# Changing a nanobody's interface with 5-hydroxyisourate hydrolase

The starting design was a nanobody set against the strands and loops of 5-hydroxyisourate hydrolase from the Terrabacteria group. None of these binders was made or tested; all structures and binding effects are predictions.

Target sequence: MADGRPTISTHVLDLATGDPAVGVDVALFRLADDGTPELVSELQTDDDGRIRDLLDGDELSPGEYQLAFDVGGYADEPDAFFQSAALALRISDAGRSYHVPLLLSPYGMSTYRGS

Starting design: QVQLVESGGGLVQAGGSLRLSCAASGSIDGVDYMGWYRQAPGKQRELVAAIAINGTIFYGDFVKGRFTISRGNAKNTVYLQMNSLSVEDTAVYYCAALLDSEDPSDFNYWGQGTQVTVSS

Predicted complex (target, then binder):
Amino acid sequence: MADGRPTISTHVLDLATGDPAVGVDVALFRLADDGTPELVSELQTDDDGRIRDLLDGDELSPGEYQLAFDVGGYADEPDAFFQSAALALRISDAGRSYHVPLLLSPYGMSTYRGS
Amino acid sequence: QVQLVESGGGLVQAGGSLRLSCAASGSIDGVDYMGWYRQAPGKQRELVAAIAINGTIFYGDFVKGRFTISRGNAKNTVYLQMNSLSVEDTAVYYCAALLDSEDPSDFNYWGQGTQVTVSS
């Protein structure tokens, strides 16, 4: 938890190298009642491949969120197959944090709700 | 902290097989990923095989169905069955584990490596 507040976090691992994926652009949106995505934050993974607080200091509220990773920008290769990954998240319990890692490689991607 | 211990490396003739094992010891709760990487002299480290906690498996392109990664029942051990080995498979093979917790010191752990040498 960032500063004890419930939040949303991620961790991107570059499976091709076994190292953290540093500098990956990640955007978090919250859907308005009419379904329009409203930007909450646009941050980059740090030297450990993490973003520890995608709410960027704001409080978590229940709602529908979209979490988007710019994997194409990270790969920076003309022939990269994966260009983006986007996850629709439904958060009902705003009293806890949610960790959503991404395992990234040219061969595939995997994500899950972590601890 | 976590320590990774590889075993099973050695010398084998081309066309032969080896089975590598990696056991994690210490506090291994929350291991999200374990896998194998290799590095030949003068080359960059490259993925051989990895298995995530959700069971998703990744192989490097060069594997071409010859190697199989599996996980032990306790989820703190991974195995790499390597079949149809060729001289190009000669490298140091490293076990790696990711403990994806809120503690940054638990990011990646690497074993010391085990040598695999394939003779023609």

Numbering runs sequentially along each chain, not by an antibody scheme, and residues belong to the binder unless marked as the target's.

Tyr33 in CDR1, framework Tyr37 and Phe58 in CDR2 gathered around target Leu15. Asp32 and Ile53 lay against target Tyr112, while Asn54 hydrogen-bonded to target Ser110. From CDR3, Asp100 made hydrogen bonds to target His11 and His99 and a salt bridge with target Arg50.

Round 1. Once Thr56Asp was introduced in CDR2, the nanobody was predicted to bind more tightly. Threonine had only rested against target Ser110, whereas aspartate kept that contact and added a hydrogen bond. A carboxylate is a good acceptor for a serine hydroxyl, which probably explained the gain. The change was carried forward.

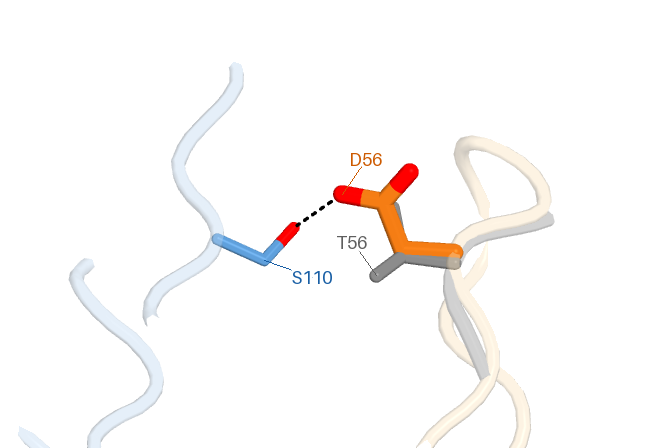
Thr56Asp beside target Ser110, with the old side chain gray, the new one orange and the target blue. Dashes in these pictures mark polar contacts in a single prediction; some don't hold up in repeat predictions, and the text doesn't count them.

Round 2. The predicted effect of Ser101Asp in CDR3 was neither stronger nor weaker binding. Both residues hydrogen-bonded to target Arg50 through their own backbone, and the added charge found no steady partner. Ser101 stayed.

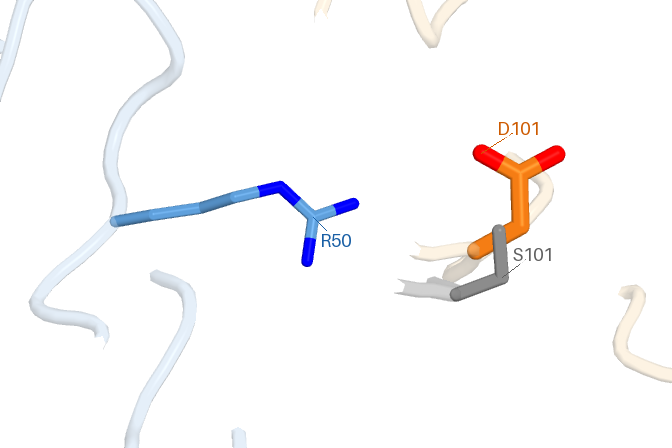
Ser101Asp beside target Arg50.

Round 3. In this binder, Ile28Thr left predicted binding essentially unaltered. Neither the nonpolar nor the polar side chain at this CDR1 position made lasting contact with the target. Elsewhere, Phe107 came to lie against target His11, without evident benefit. The change was set aside.

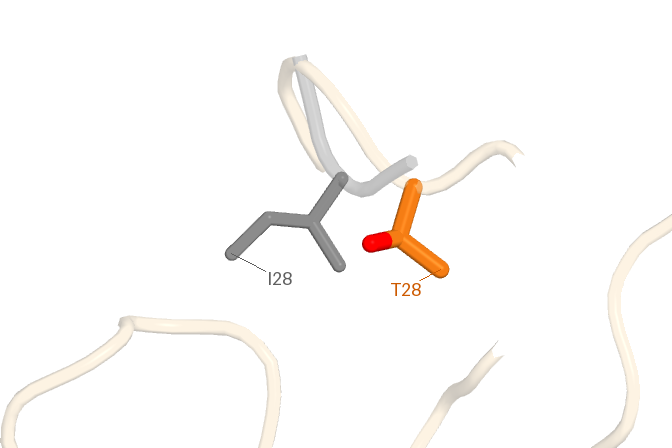
Ile28Thr, with no target residue near enough to draw.

Round 4. Leu98Val, compared with the best design so far, was predicted to preserve affinity. This CDR3 leucine had touched target His11 and Leu13. The shorter valine reached only the latter, but Phe107 gained contact with target His11, perhaps compensating. Leu98 was retained.

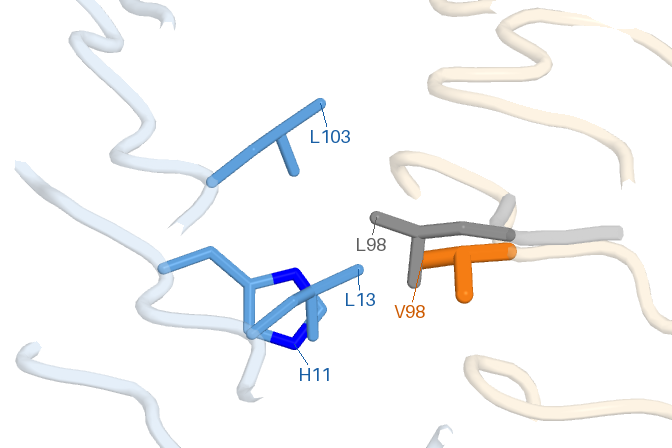
Leu98Val with target His11, Leu13 and Leu103.

Round 5. For the binder carrying Ile53Tyr, Asp56Arg and Tyr59Pro, all in CDR2, modelled association was strongly disfavored relative to the best design so far. It could not be placed reliably, so its contacts were unknown. Tyrosine added bulk where Ile53 had met target Tyr112, arginine removed the carboxylate that bonded to target Ser110, and proline could have distorted the backbone, although Tyr59 had no steady target contact. Any of these might have contributed, and none was kept.

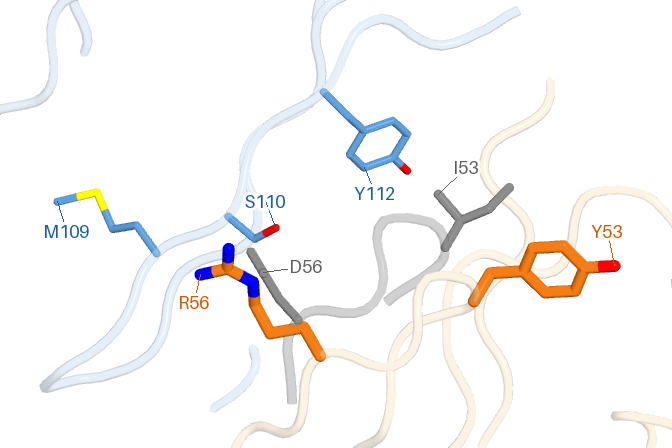
Asp56Arg and Ile53Tyr with target Met109, Ser110 and Tyr112.

Round 6. According to the model, Ile53Phe, Asn54Ile and Phe58Val together probably lowered affinity. No dependable binding position emerged. Isoleucine could not reproduce the hydrogen bond from Asn54 to target Ser110, and valine was presumably too small to replace the Phe58 ring across target Leu15, Gly108, Met109 and Ser110. The effects of these CDR2 changes could not be separated, and all were dropped.

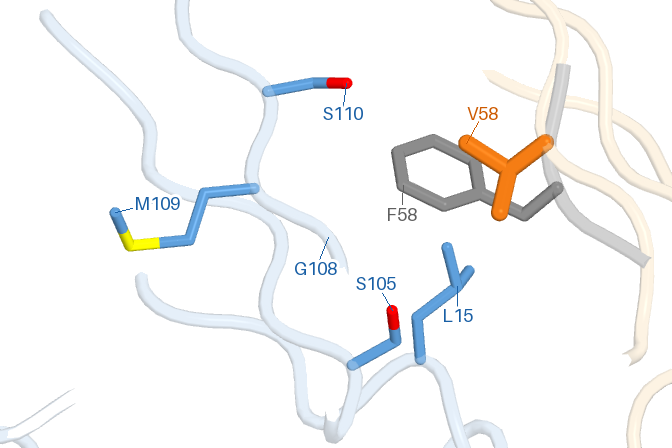
Phe58Val with target Leu15, Ser105, Gly108, Met109 and Ser110.

Round 7. Once Tyr33Phe, Asp100Tyr and Asn108Arg were introduced, the nanobody became a weaker binder in the prediction, and its placement was uncertain. Losing the Asp100 carboxylate, which had engaged target His11, His99 and Arg50, was a plausible cause. However, Tyr33 also lost its hydroxyl, and arginine replaced a CDR3 residue bonded to the backbone of target Gly18, so no single change could be blamed. The set was discarded.

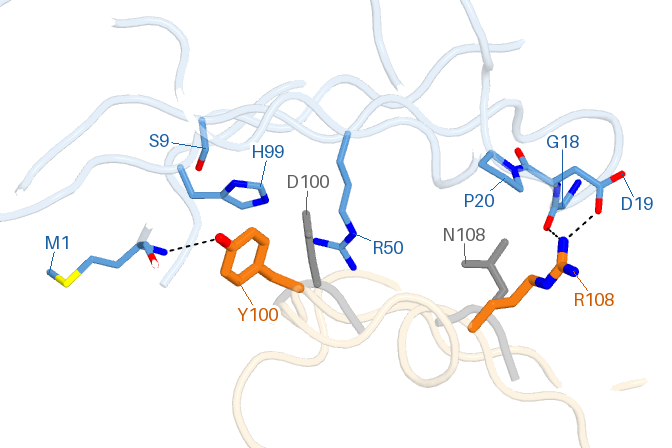
Asp100Tyr and Asn108Arg with target residues including Gly18, Asp19, Arg50 and His99.

Round 8. The predicted effect of combining Asp56Thr, Ser101Asp and Phe107Tyr was weaker binding. The complex was too uncertain to show new contacts. Restoring threonine reversed the favorable change beside target Ser110, while Ser101Asp had been neutral alone. The share of Phe107Tyr, at a CDR3 ring that had lain against target Asp48, remained unknown. None was adopted.

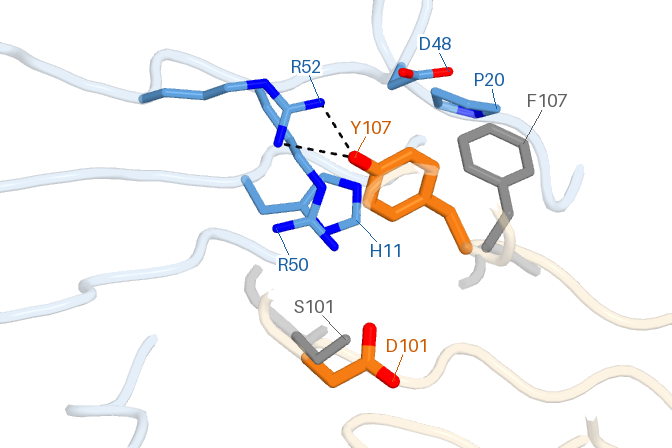
Phe107Tyr and Ser101Asp with target His11, Pro20, Asp48, Arg50 and Arg52.

Round 9. In this binder, Asp32Ala in CDR1 boosted predicted binding. Aspartate had pressed against target Tyr112, whereas alanine only grazed target Leu13, Leu103 and Tyr112, and Tyr33 lost its contact with target Leu13. Added contact therefore did not explain the gain. A small, uncharged group may have suited this largely nonpolar patch better than a carboxylate, which is costly to withdraw from water. Ala32 was carried forward.

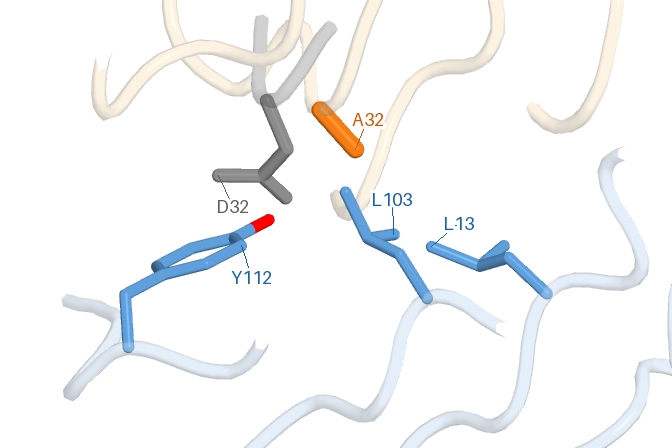
Asp32Ala with target Leu13, Leu103 and Tyr112.

Round 10. Asn108Ser in CDR3, compared with the best design so far, was predicted to enhance affinity. Asparagine had hydrogen-bonded to target Asp19 and the backbone of target Gly18, yet the shorter serine made no persistent contact. The contacts did not account for the improvement. Ser108 joined Ala32 and Asp56 in the design.

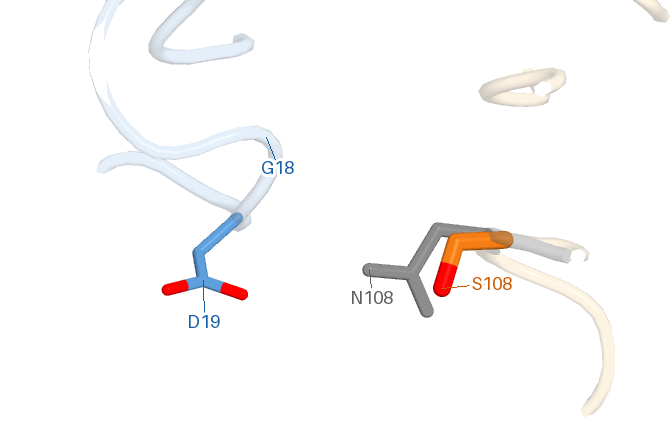
Asn108Ser with target Gly18 and Asp19.

Round 11. For the binder carrying Ser101Tyr, computed association was disfavored relative to the best design so far. The backbone hydrogen bond to target Arg50 survived, and Pro104 gained contact with that same arginine, so the contacts left the decline unexplained. A bulky ring may have been awkward in this part of the loop. Serine was kept.

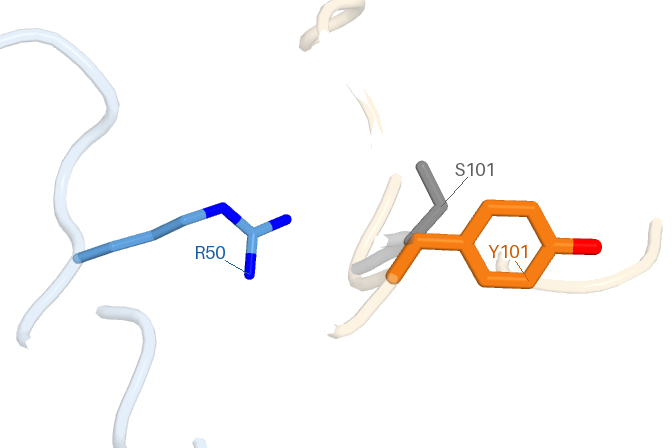
Ser101Tyr beside target Arg50.

Round 12. According to the model, Phe107Ser probably lowered affinity. In the best design so far, the ring rested on target Pro20, a common pairing of nonpolar surfaces. Serine found no steady partner in this setting, and a new hydrogen bond from Asp100 to target Tyr112 apparently did not make up the difference. The change was not adopted.

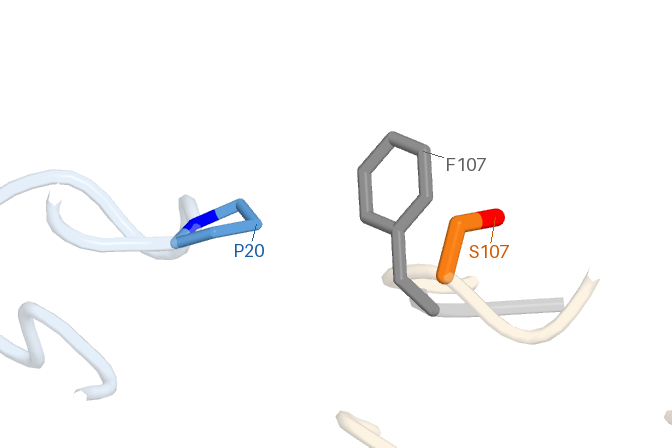
Phe107Ser beside target Pro20.

Round 13. Once Ala32Ile was introduced, the nanobody was predicted to bind far more weakly. Isoleucine made fuller contact with target Leu13 and Tyr112, Asn54 gained a hydrogen bond to the backbone of target Thr111, and Glu102 formed a salt bridge with target Arg52. Meanwhile, Leu47 lost contact with target Leu15, and Asp100 with target Pro101. The larger side chain may have shifted the whole fit, consistent with alanine having outperformed aspartate too. Ala32 stayed.

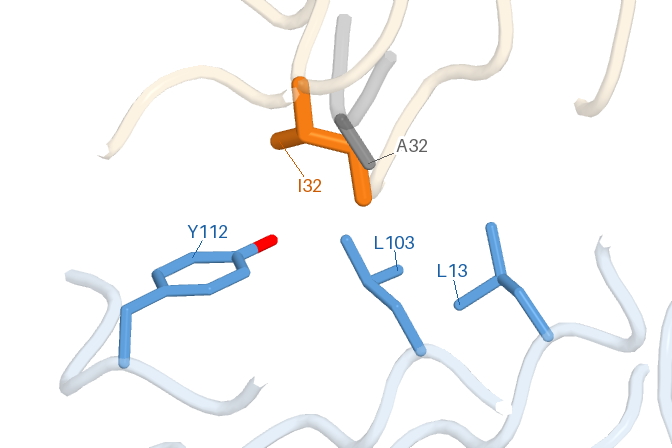
Ala32Ile with target Leu13, Leu103 and Tyr112.

Round 14. The expected effect of Asn54Glu in CDR2 was weaker binding. The longer, charged glutamate lay against target Tyr112 instead of hydrogen-bonding to target Ser110, and framework Trp110 lost touch with target Gly18. The short, neutral amide seemed the better match for the target's serine, and it was retained.

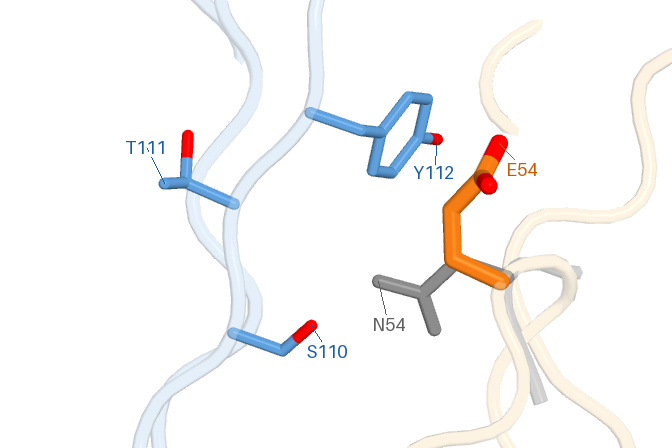
Asn54Glu with target Ser110, Thr111 and Tyr112.

Round 15. In this binder, the CDR3 changes Leu98Gly, Ser101Asp and Phe107Ser together boosted predicted binding. Gly98 gave up the leucine's contact with target Gly18, Asp101 kept the backbone bond to target Arg50, and position 107 exchanged contact with target Pro20 for a hydrogen bond to target His11. Tyr33 and Ser108 gained hydrogen bonds to the backbone of target Gly18, and Asp100 gained one to target Tyr112, although Leu47 left target Leu15. Since Phe107Ser alone had been unfavorable, the changes evidently depended on one another. Glycine may have given the loop room to resettle, but it was never tried alone. All three were carried forward.

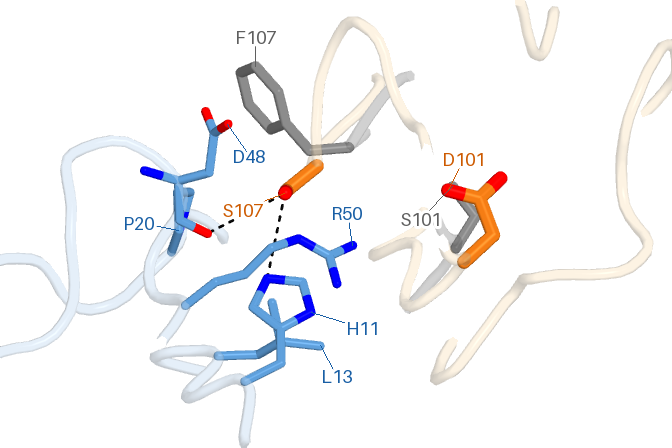
Phe107Ser and Ser101Asp with target His11, Leu13, Pro20, Asp48 and Arg50.

Round 16. The combination of Tyr33Lys, Phe58Asn and Asp101Thr, compared with the best design so far, was predicted to reduce affinity greatly. The variant had no trustworthy placement. Tyr33 had covered target Leu13, Leu15 and Leu103, and Phe58 had spanned target Leu15 and Gly108 through Ser110. Charged or polar replacements probably suited that mostly hydrophobic surface poorly, although no change was isolated. All were rejected.

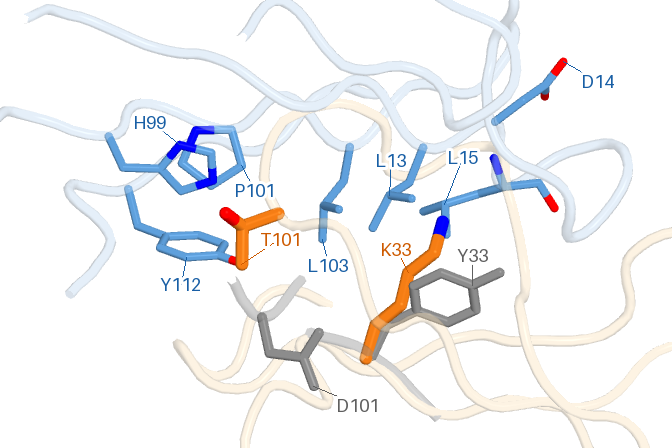
Tyr33Lys and Asp101Thr, laid onto the earlier design's pose, with target residues including Leu13, Leu15, His99 and Leu103.

Round 17. For the binder carrying Leu99Ile, modelled association was on par with the best design so far. Both isomers at this CDR3 position only brushed target His11, Leu13 and Arg50, so the different branching presumably mattered little. Leu99 remained.

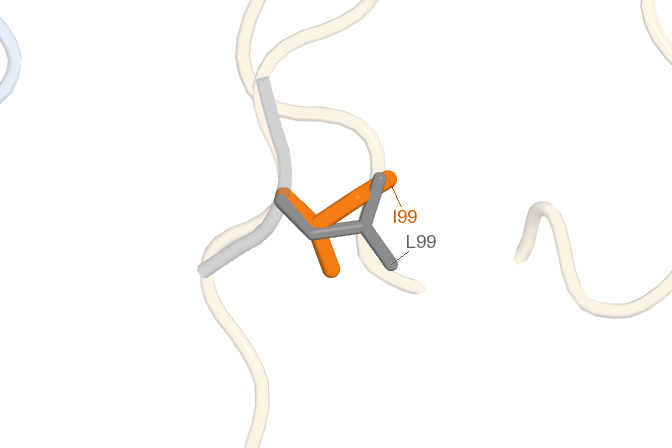
Leu99Ile, with no target residue near enough to draw.

Round 18. According to the model, Val31Ile in CDR1 probably did not alter affinity. Neither residue steadily engaged the target, so the extra carbon apparently had no target surface to cover. Val31 was kept.

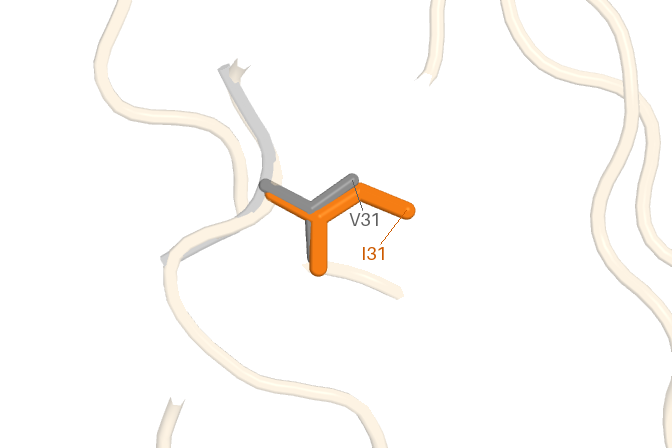
Val31Ile, with no target residue near enough to draw.

The best design overall came from round 15 and carried Asp32Ala, Thr56Asp, Leu98Gly, Ser101Asp, Phe107Ser and Asn108Ser. It was predicted to bind far better than the starting design, with a confidently modelled interface.

Final design: QVQLVESGGGLVQAGGSLRLSCAASGSIDGVAYMGWYRQAPGKQRELVAAIAINGDIFYGDFVKGRFTISRGNAKNTVYLQMNSLSVEDTAVYYCAAGLDDEDPSDSSYWGQGTQVTVSS

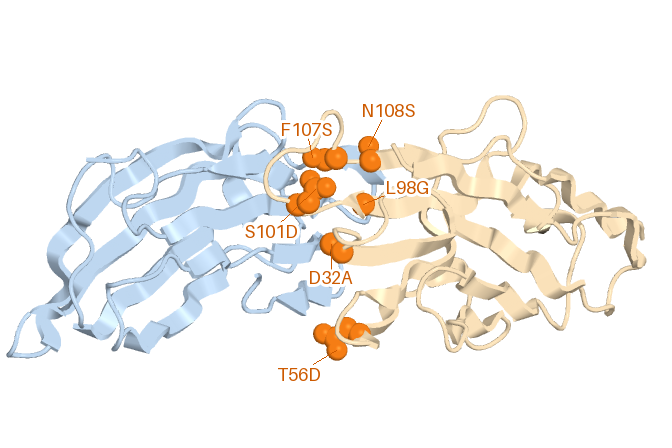
The final complex, with the target pale blue, the binder pale orange and side chains that differ from the start as orange spheres.

Against this target, the predictions favored designs that kept aromatic Tyr33, Tyr37 and Phe58 around target Leu15, and the Asp100 carboxylate among target His11, Arg50, His99 and Tyr112, although none of these positions was changed alone. Single changes gave firmer support to short hydrogen-bonding side chains, Asn54 and Asp56, beside target Ser110, and to a small, uncharged residue at position 32. In CDR3, the predictions favored Ser108, but favored Ser107 only when accompanied by Gly98 and Asp101. They argued against bulk at positions 32 and 101, glutamate at 54, and combinations that stripped away the aromatic rings at 33 and 58 or the charge at 100.